Engineer: The target is a PH domain-containing protein from Cryobacterium, possibly just one domain of it. The site is a helical face with flanking loops, and the binder is a nanobody, numbered sequentially along its chain.

Target sequence: MTHNAEDEEILKQWIRRLSQALQIVDLEVDNDLILTVAGEAAHAVSPTAAPITTFMVGYAAGLAATNSEVTSRTAVARAADVVIAVCQKPENEHPDTTGWVNTAQ

Starting nanobody: QVQLQESGGGLVQAGGSLRLSCAASGNISKFYFMGWYRQAPGKEREFVAAILKDGYTDYADSVKGRFTISRDNAKNTVYLQMNSLKPEDTAVYYCASDGGLYWGQGTQVTVSS

The two are predicted to dock like this:
């Protein structure tokens, strides 16, 4: 069993420190969502995919928040949900791409 | 795969109200994002409102204060309450899940002056 309260506080302080260093002022980090994305990617592809996929979610969310009327929190949740859905589908089953033209704005 | 069905659209006078419903075939409580978009003729589909898994809501500037998104997880339904409607709100309204990968067929909202 982990000591979740102490681990959460250590991570919260780290995130605050990084946010200050990177000058990120409006991002609420949803740690559980990020960990979920990482786990889904690791399972669907490989452990190496986890950090790469979480980075790609962050990049896509940053673009969306800059280019649209959504907050950063919404942009992250939206991008994460896309990735989770993709990770859960067998490789030979793809969503109909007709429905997501211009969805990443 | 979740199927989404919008309803509640129609013709309404400017200043009126409508409530849109989005019924899902599956459990919506697991989605981190559910949202409403709209598309007017000749325009691109645009964001209207979102509700996240933890209850956080987000709105386009053009509808803020007039529209309210909500959900009932027990009924697997997301709602969009639209008040103080304007002719500019005329569009087909779509419900989206899985970050916008899946969409319903849409419901027409027409606001007359």
């Amino acid at each position: 069993m982990t000591h979740n309260a102490e681990d959460e506080e250590i991570l919260k302080q780290w995130i605050r420190r990084l946010s200050q260093a990177l000058q990120i002022v409006d991002l609420e980090v949803d740690n559980d969502l990020i960990l979920t994305v990482a786990g889904e990617a690791a399972h669907a592809v490989s452990p190496t995919a986890a950090p790469i996929t979480t980075f790609m979610v962050g990049y896509a969310a940053g673009l969306a928040a800059t280019n649209s009327e959504v907050t950063s929190r919404t942009a992250v949740a939206r991008a994460a949900d896309v990735v989770i859905a993709v990770c859960q589908k067998p490789e030979n089953e793809h969503p109909d791409t007709t429905g997501w033209v211009n969805t990443a704005q | 795969q979740v199927q989404l069905q919008e309803s509640g659209g129609g013709l309404v006078q400017a200043g009126g109200s409508l409530r849109l419903s989005c019924a899902a075939s599956g459990n919506i409580s697991k989605f981190y994002f559910m949202g409403w978009y709209r598309q007017a003729p000749g325009k691109e589909r645009e964001f209207v409102a979102a509700i996240l898994k933890d209850g956080y809501t987000d709105y386009a500037d053009s509808v803020k204060g007039r529209f309210t998104i909500s959900r009932d997880n027990a009924k697997n339904t997301v709602y969009l309450q639209m008040n103080s409607l304007k002719p500019e709100d005329t569009a087909v309204y779509y419900c989206a899940s899985d970050g916008g990968l899946y969409w319903g067929q849409g419901t027409q909202v027409t606001v007359s002056s």

Analyst: Every structure and outcome here is a model's prediction, not a measurement. Each step mutates the incumbent, the best design so far.

Engineer: First is Y102W in CDR3, where the tyrosine grazes target Lys89. Is it expected to be affinity-enhancing or affinity-reducing?

Analyst: Expected to be neither. Tryptophan also just grazes Lys89, so the larger ring seems to add little. The starting design stays.

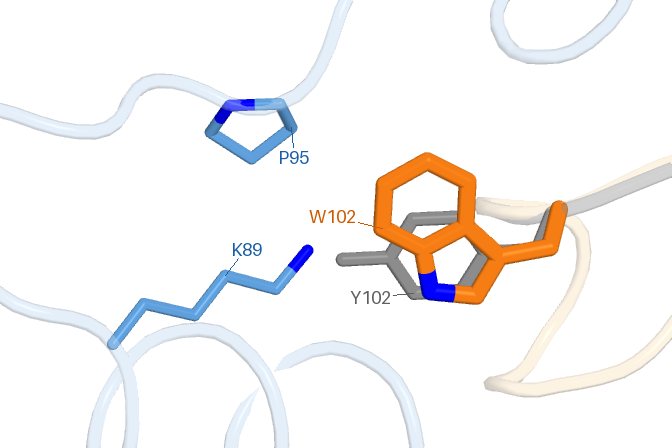
Y102W near target Lys89 and Pro95, with the old side chain gray, the new one orange and target residues blue. Here and below, any dashes link polar atoms that lie close in one sampled model; only those that persist from model to model count as bonds in the text.

Engineer: Next are F31H, Y56L and D58Y. In CDR1, Phe31 brushes target Asp81. In CDR2, Tyr56 hydrogen-bonds to target Thr71 and rests against Arg73, while Asp58 hydrogen-bonds to target Thr71 and Thr74. Is this variant a stronger binder?

Analyst: No, it's predicted to be far weaker, with no reliable pose. Disrupting the threonine hydrogen bonds is a plausible cause, but the mutations can't be separated.

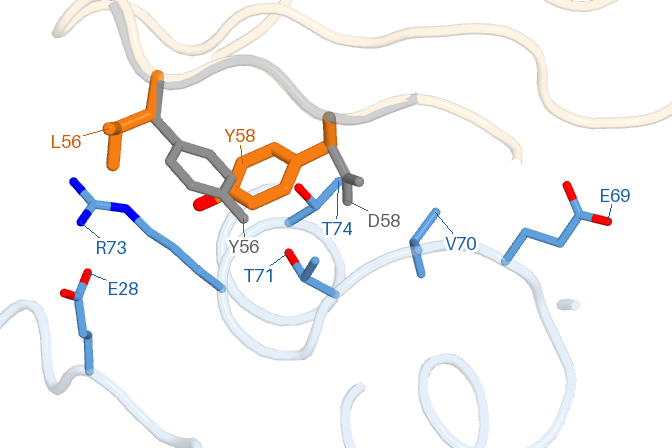
D58Y and Y56L overlaid on the earlier pose, near target Thr71, Arg73 and Thr74.

Engineer: Now Y32V, D54E and D98H. Tyr32 in CDR1 contacts target Leu33, Asp81 and Ile84. Asp54 in CDR2 forms a salt bridge with target Arg73, and Asp98 in CDR3 sits near target Asp81. Tell me whether binding ends up better or worse.

Analyst: Better, by prediction, making this the incumbent. Val32 fits against target Leu33, Ala77 and Asp81. Glu54 loses the bridge and nears target Asp30. His98 meets target Ala85, and both its backbone and binder Gly99's hydrogen-bond to Asp81. Relieving repulsion with Asp81 may help, though no mutation is isolated.

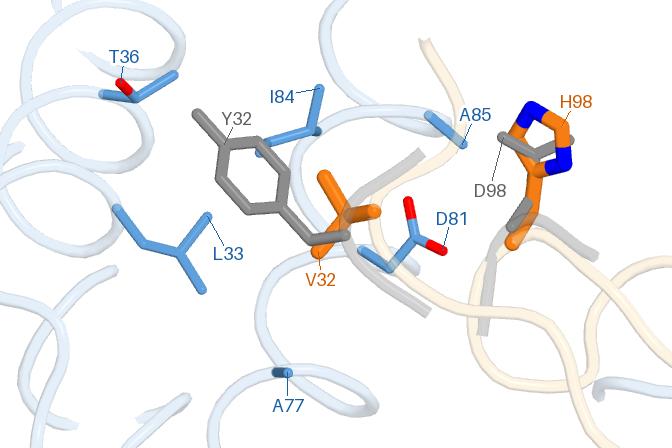
Y32V and D98H beside target Leu33, Ala77, Asp81 and Ala85.

Engineer: Take L52P, Y59L and L101N. In CDR2, Leu52 contacts target Ala77 and Tyr59 skims Glu69; in CDR3, Leu101 contacts target Val82. Enhancing or reducing?

Analyst: Expected to be strongly reducing, and the model cannot place the binder with confidence. Proline may distort CDR2, and polar asparagine may suit Val82 poorly.

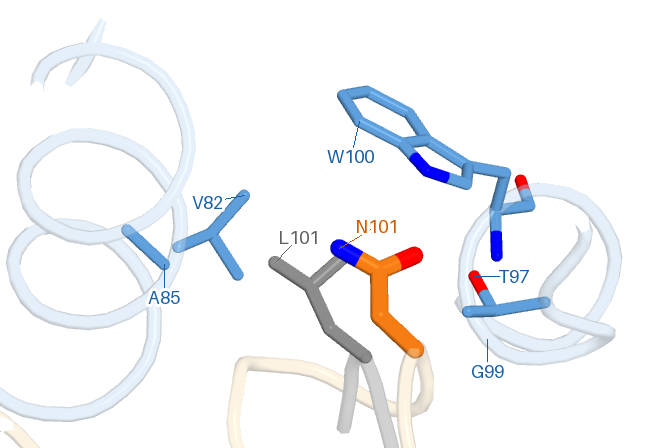
L101N overlaid on the earlier pose, near target Val82 and Ala85.

Engineer: Consider D58G, H98V and Y102S. Asp58 holds the target threonines, His98 contacts target Asp81 and Ala85, and Tyr102 brushes Lys89. Is the variant stronger?

Analyst: No, much weaker in the model, with no dependable pose. Glycine has no side chain to bond with the threonines, though the other mutations may contribute.

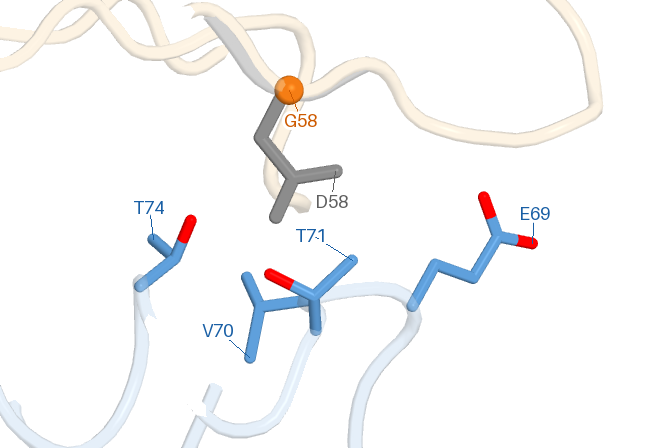
D58G overlaid on the earlier pose, near target Thr71 and Thr74.

Engineer: Then F33V, L52F and D58E. Phe33 in CDR1 lies against target Thr74, Arg78 and Asp81, Leu52 against Ala77, and Asp58 against the threonines. Better or worse than the incumbent?

Analyst: Predicted far worse, with placement uncertain. Glutamate keeps the charge but may reach too far, and the size changes at binder positions 33 and 52 could also spoil the fit.

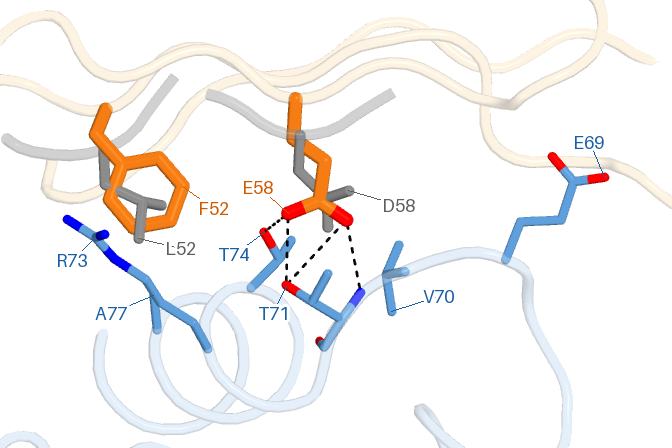
D58E and L52F near target Thr71, Thr74 and Ala77.

Engineer: What about Y56N alone, replacing the tyrosine that meets target Thr71 and Arg73? Enhancing or reducing?

Analyst: Expected to be reducing. Asparagine loses the Thr71 hydrogen bond and hardly reaches Arg73. Polarity alone apparently cannot replace the ring's length and surface.

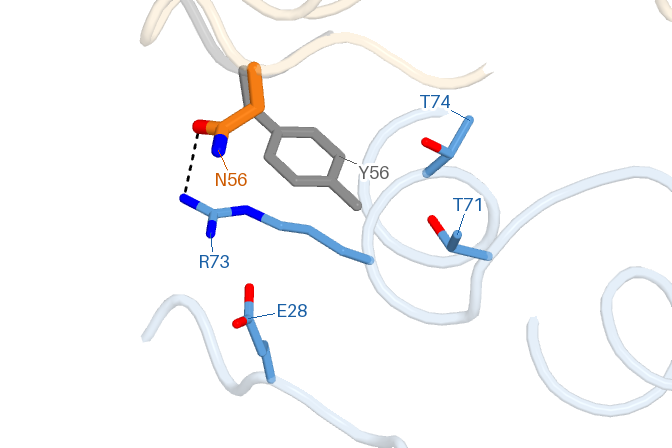
Y56N beside target Thr71 and Arg73.

Engineer: Next, L52I, Y56V and G99S. Leu52 touches target Ala77, Tyr56 touches Thr71 and Arg73, and binder Gly99's backbone bonds to target Asp81. Does this bind more strongly?

Analyst: No, it's computed to be far weaker, without a trustworthy pose. Valine lacks tyrosine's reach and hydroxyl, and serine might constrain CDR3, but the cause is unresolved.

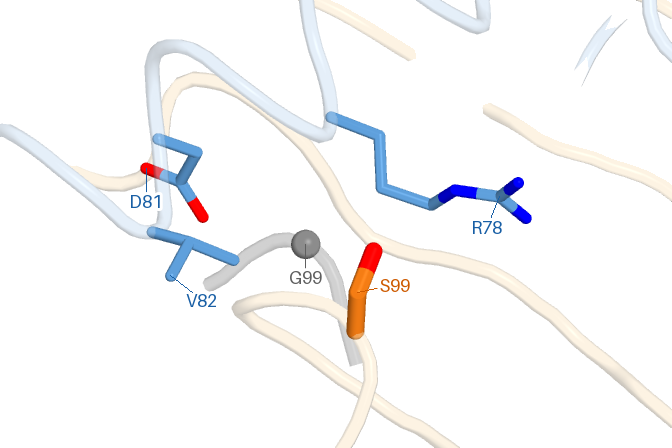
G99S near target Arg78, Asp81 and Val82.

Engineer: Now D58L by itself, at the aspartate bonded to target Thr71 and Thr74. Better or worse?

Analyst: Far worse in the prediction, and no convincing pose emerges. Leucine is similarly shaped, but its side chain cannot accept hydrogen bonds. That points to the carboxylate as an anchor.

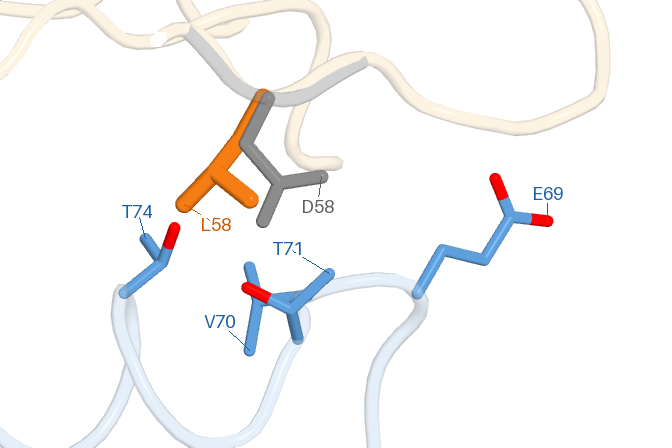
D58L overlaid on the earlier pose, near target Thr71 and Thr74.

Engineer: Take Y56P, G100S and L101F. Tyr56 meets target Thr71 and Arg73, Gly100 in CDR3 has no consistent partner, and Leu101 touches target Val82. Enhancing or reducing?

Analyst: Expected to be sharply reducing, leaving the pose in doubt. Proline removes the tyrosine ring and restricts the backbone, so this says little about the CDR3 mutations individually.

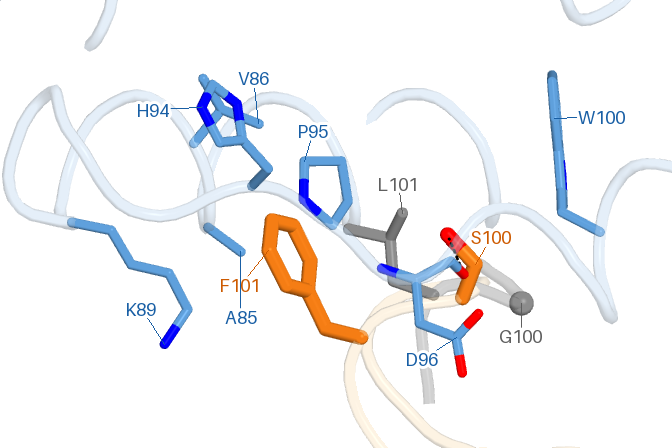
L101F and G100S near target Ala85, Val86, Lys89 and Pro95.

Engineer: Consider V32I, Y56K and D58A. Val32 contacts target Leu33, Ala77 and Asp81, while Tyr56 and Asp58 share target Thr71. Is this one stronger?

Analyst: No, predicted much weaker, with no secure placement. Alanine drops the carboxylate, and lysine could repel target Arg73; either might matter.

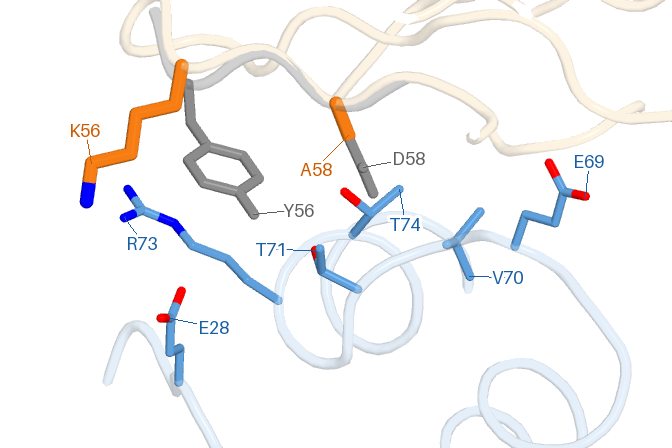
D58A and Y56K overlaid on the earlier pose, near target Thr71, Arg73 and Thr74.

Engineer: Then H98R. The histidine touches target Ala85, and its backbone bonds to Asp81. Better or worse?

Analyst: Predicted better, so it becomes the incumbent. Arg98 keeps the Ala85 contact and forms a salt bridge with Asp81, the likely source of the gain. The backbone bonds to Asp81 from binder positions 98 and 99 disappear, while Val32 gains one.

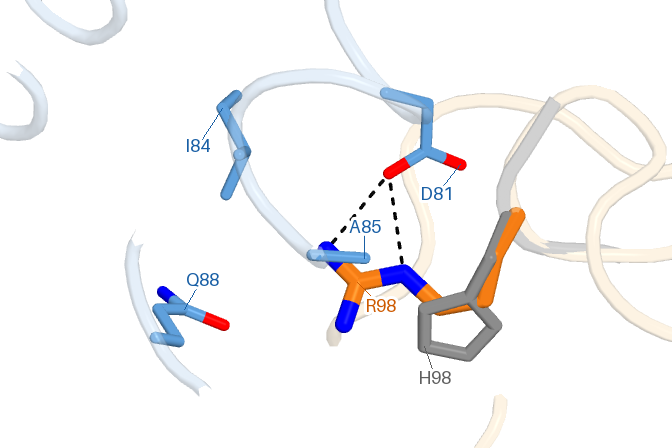
H98R beside target Asp81, Ala85 and Gln88.

Engineer: Now E54L. In this incumbent, Glu54 bridges to target Arg73 but also lies near Asp30. Enhancing or reducing?

Analyst: Expected to be reducing. Leucine only skims Asp30 and cannot pair with Arg73. The salt bridge seems worth more than relief from the nearby negative charge.

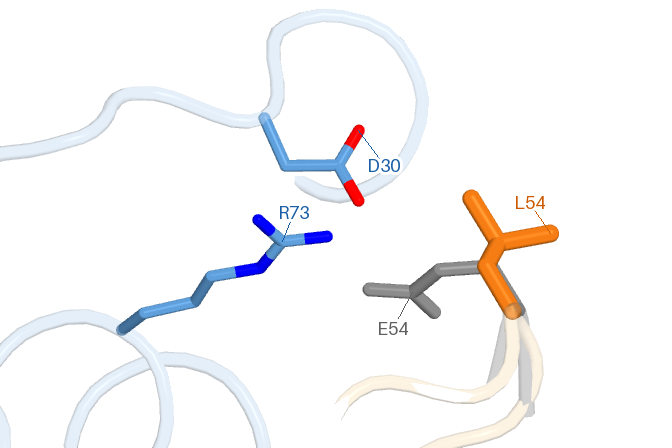
E54L near target Asp30 and Arg73.

Engineer: Next are F33W, D58N and L101F. Phe33 covers target Thr74, Arg78 and Asp81, Asp58 bonds to the threonines, and Leu101 meets target Val82. A stronger binder?

Analyst: No, modelled as far weaker, with an unreliable pose. Asparagine loses the charge and swaps an acceptor for a donor, while tryptophan may crowd the helix. Neither explanation is isolated.

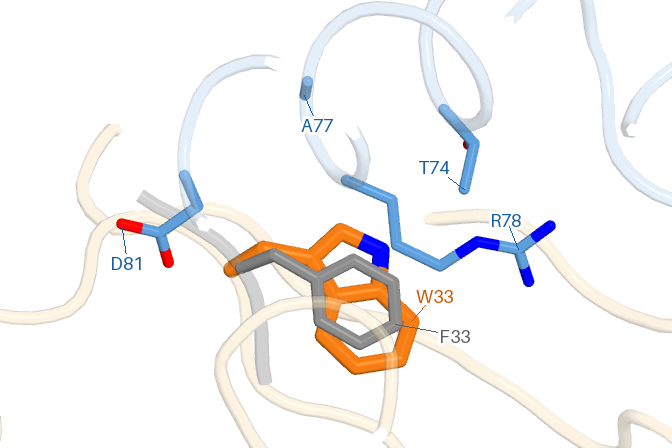
F33W overlaid on the earlier pose, near target Thr74, Arg78 and Asp81.

Engineer: Take F33N, E54H and D58L. Phe33 lies on the target helix around Arg78, Glu54 pairs with Arg73, and Asp58 holds Thr71 and Thr74. Better or worse?

Analyst: Predicted far worse, with no credible pose. D58L alone did as much earlier, so the other mutations can't be judged.

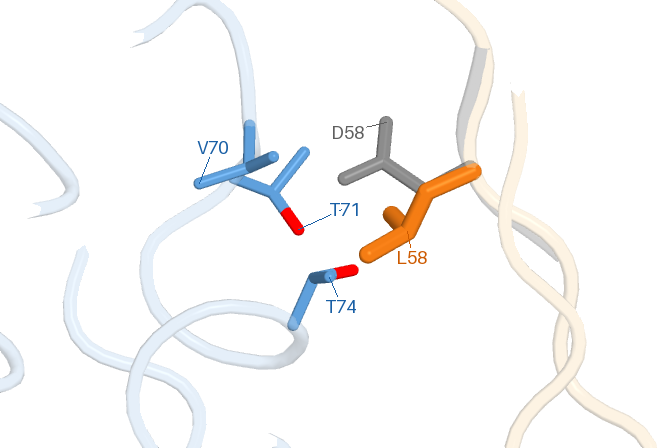
D58L overlaid on the earlier pose, near target Val70, Thr71 and Thr74.

Engineer: Consider F33Y, E54D and L101Y. Phe33 contacts target Thr74, Arg78 and Asp81, Glu54 sits between Arg73 and Asp30, and Leu101 touches Val82. Enhancing or reducing?

Analyst: Expected to be enhancing, and this becomes the incumbent. Tyr33 adds target Ala77, and Asp54 keeps the Arg73 bridge without approaching Asp30. Tyr101 trades Val82 for target Ala85, Val86, Lys89 and Pro95, with a backbone hydrogen bond to Asp96. Binder Arg98 also bonds to target Gln88, and binder Gly99's backbone to target Arg78. Broader packing and less repulsion probably help, but no single mutation can take the credit.

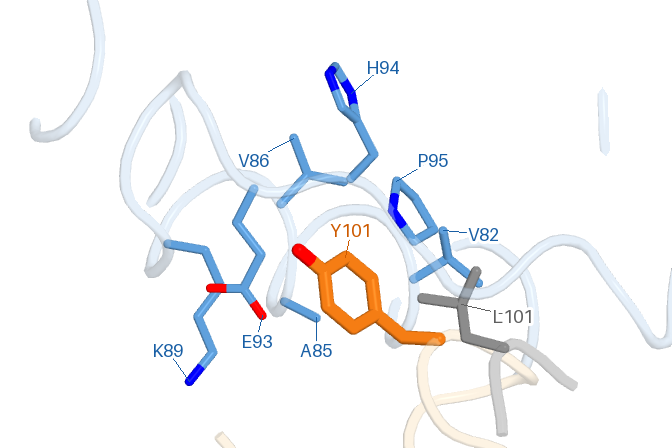
L101Y among target Ala85, Val86, Lys89 and Pro95.

Engineer: Now V32A, D58S and Y102K. Val32 contacts target Leu33, Ala77 and Asp81, Asp58 holds the threonines, and Tyr102 now hydrogen-bonds to target Lys89. Is the variant stronger?

Analyst: No, predicted far weaker, and its placement is unclear. Alanine offers less packing, serine may fall short of the threonines, and lysine could repel Lys89.

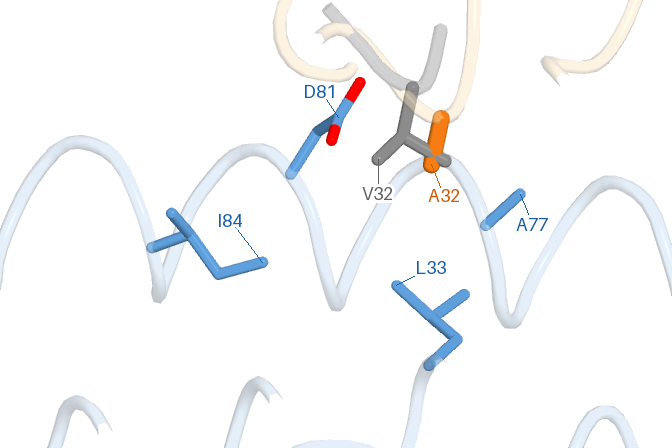
V32A near target Leu33, Ala77 and Asp81.

Engineer: Which design comes out best?

Analyst: The one carrying Y32V, F33Y, D98R and L101Y, with position 54 back to aspartate. It is predicted to bind far better than the start, with a confidently modelled interface.

Final nanobody: QVQLQESGGGLVQAGGSLRLSCAASGNISKFVYMGWYRQAPGKEREFVAAILKDGYTDYADSVKGRFTISRDNAKNTVYLQMNSLKPEDTAVYYCASRGGYYWGQGTQVTVSS

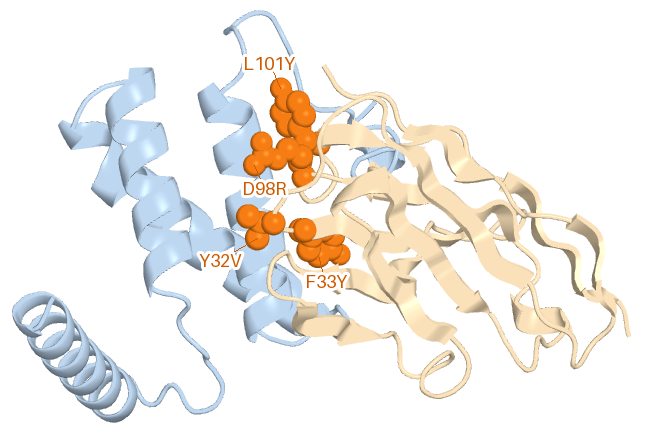
The final complex, with the target pale blue, the binder pale orange and side chains that differ from the start as orange spheres.

Engineer: So what does this target want from a binder?

Analyst: Around target Thr71, Arg73 and Thr74, the predictions favor hydrogen bonding and complementary charge from CDR2: Asp58 for the threonines, Tyr56 for Thr71 and Arg73, and an acid at position 54 for Arg73. At target Asp81, they favor a long, positive side chain, Arg98.

With less certainty, since these mutations came in groups, they favor compact, hydrophobic Val32 by target Leu33, aromatic Tyr33 along the helix, and Tyr101 spanning target Ala85, Val86, Lys89 and Pro95.

Avoid replacing binder Asp58 or Tyr56, since every variant that did so fared worse in prediction. Also avoid a hydrophobic residue at binder position 54 and, probably, an acid at position 98 facing target Asp81.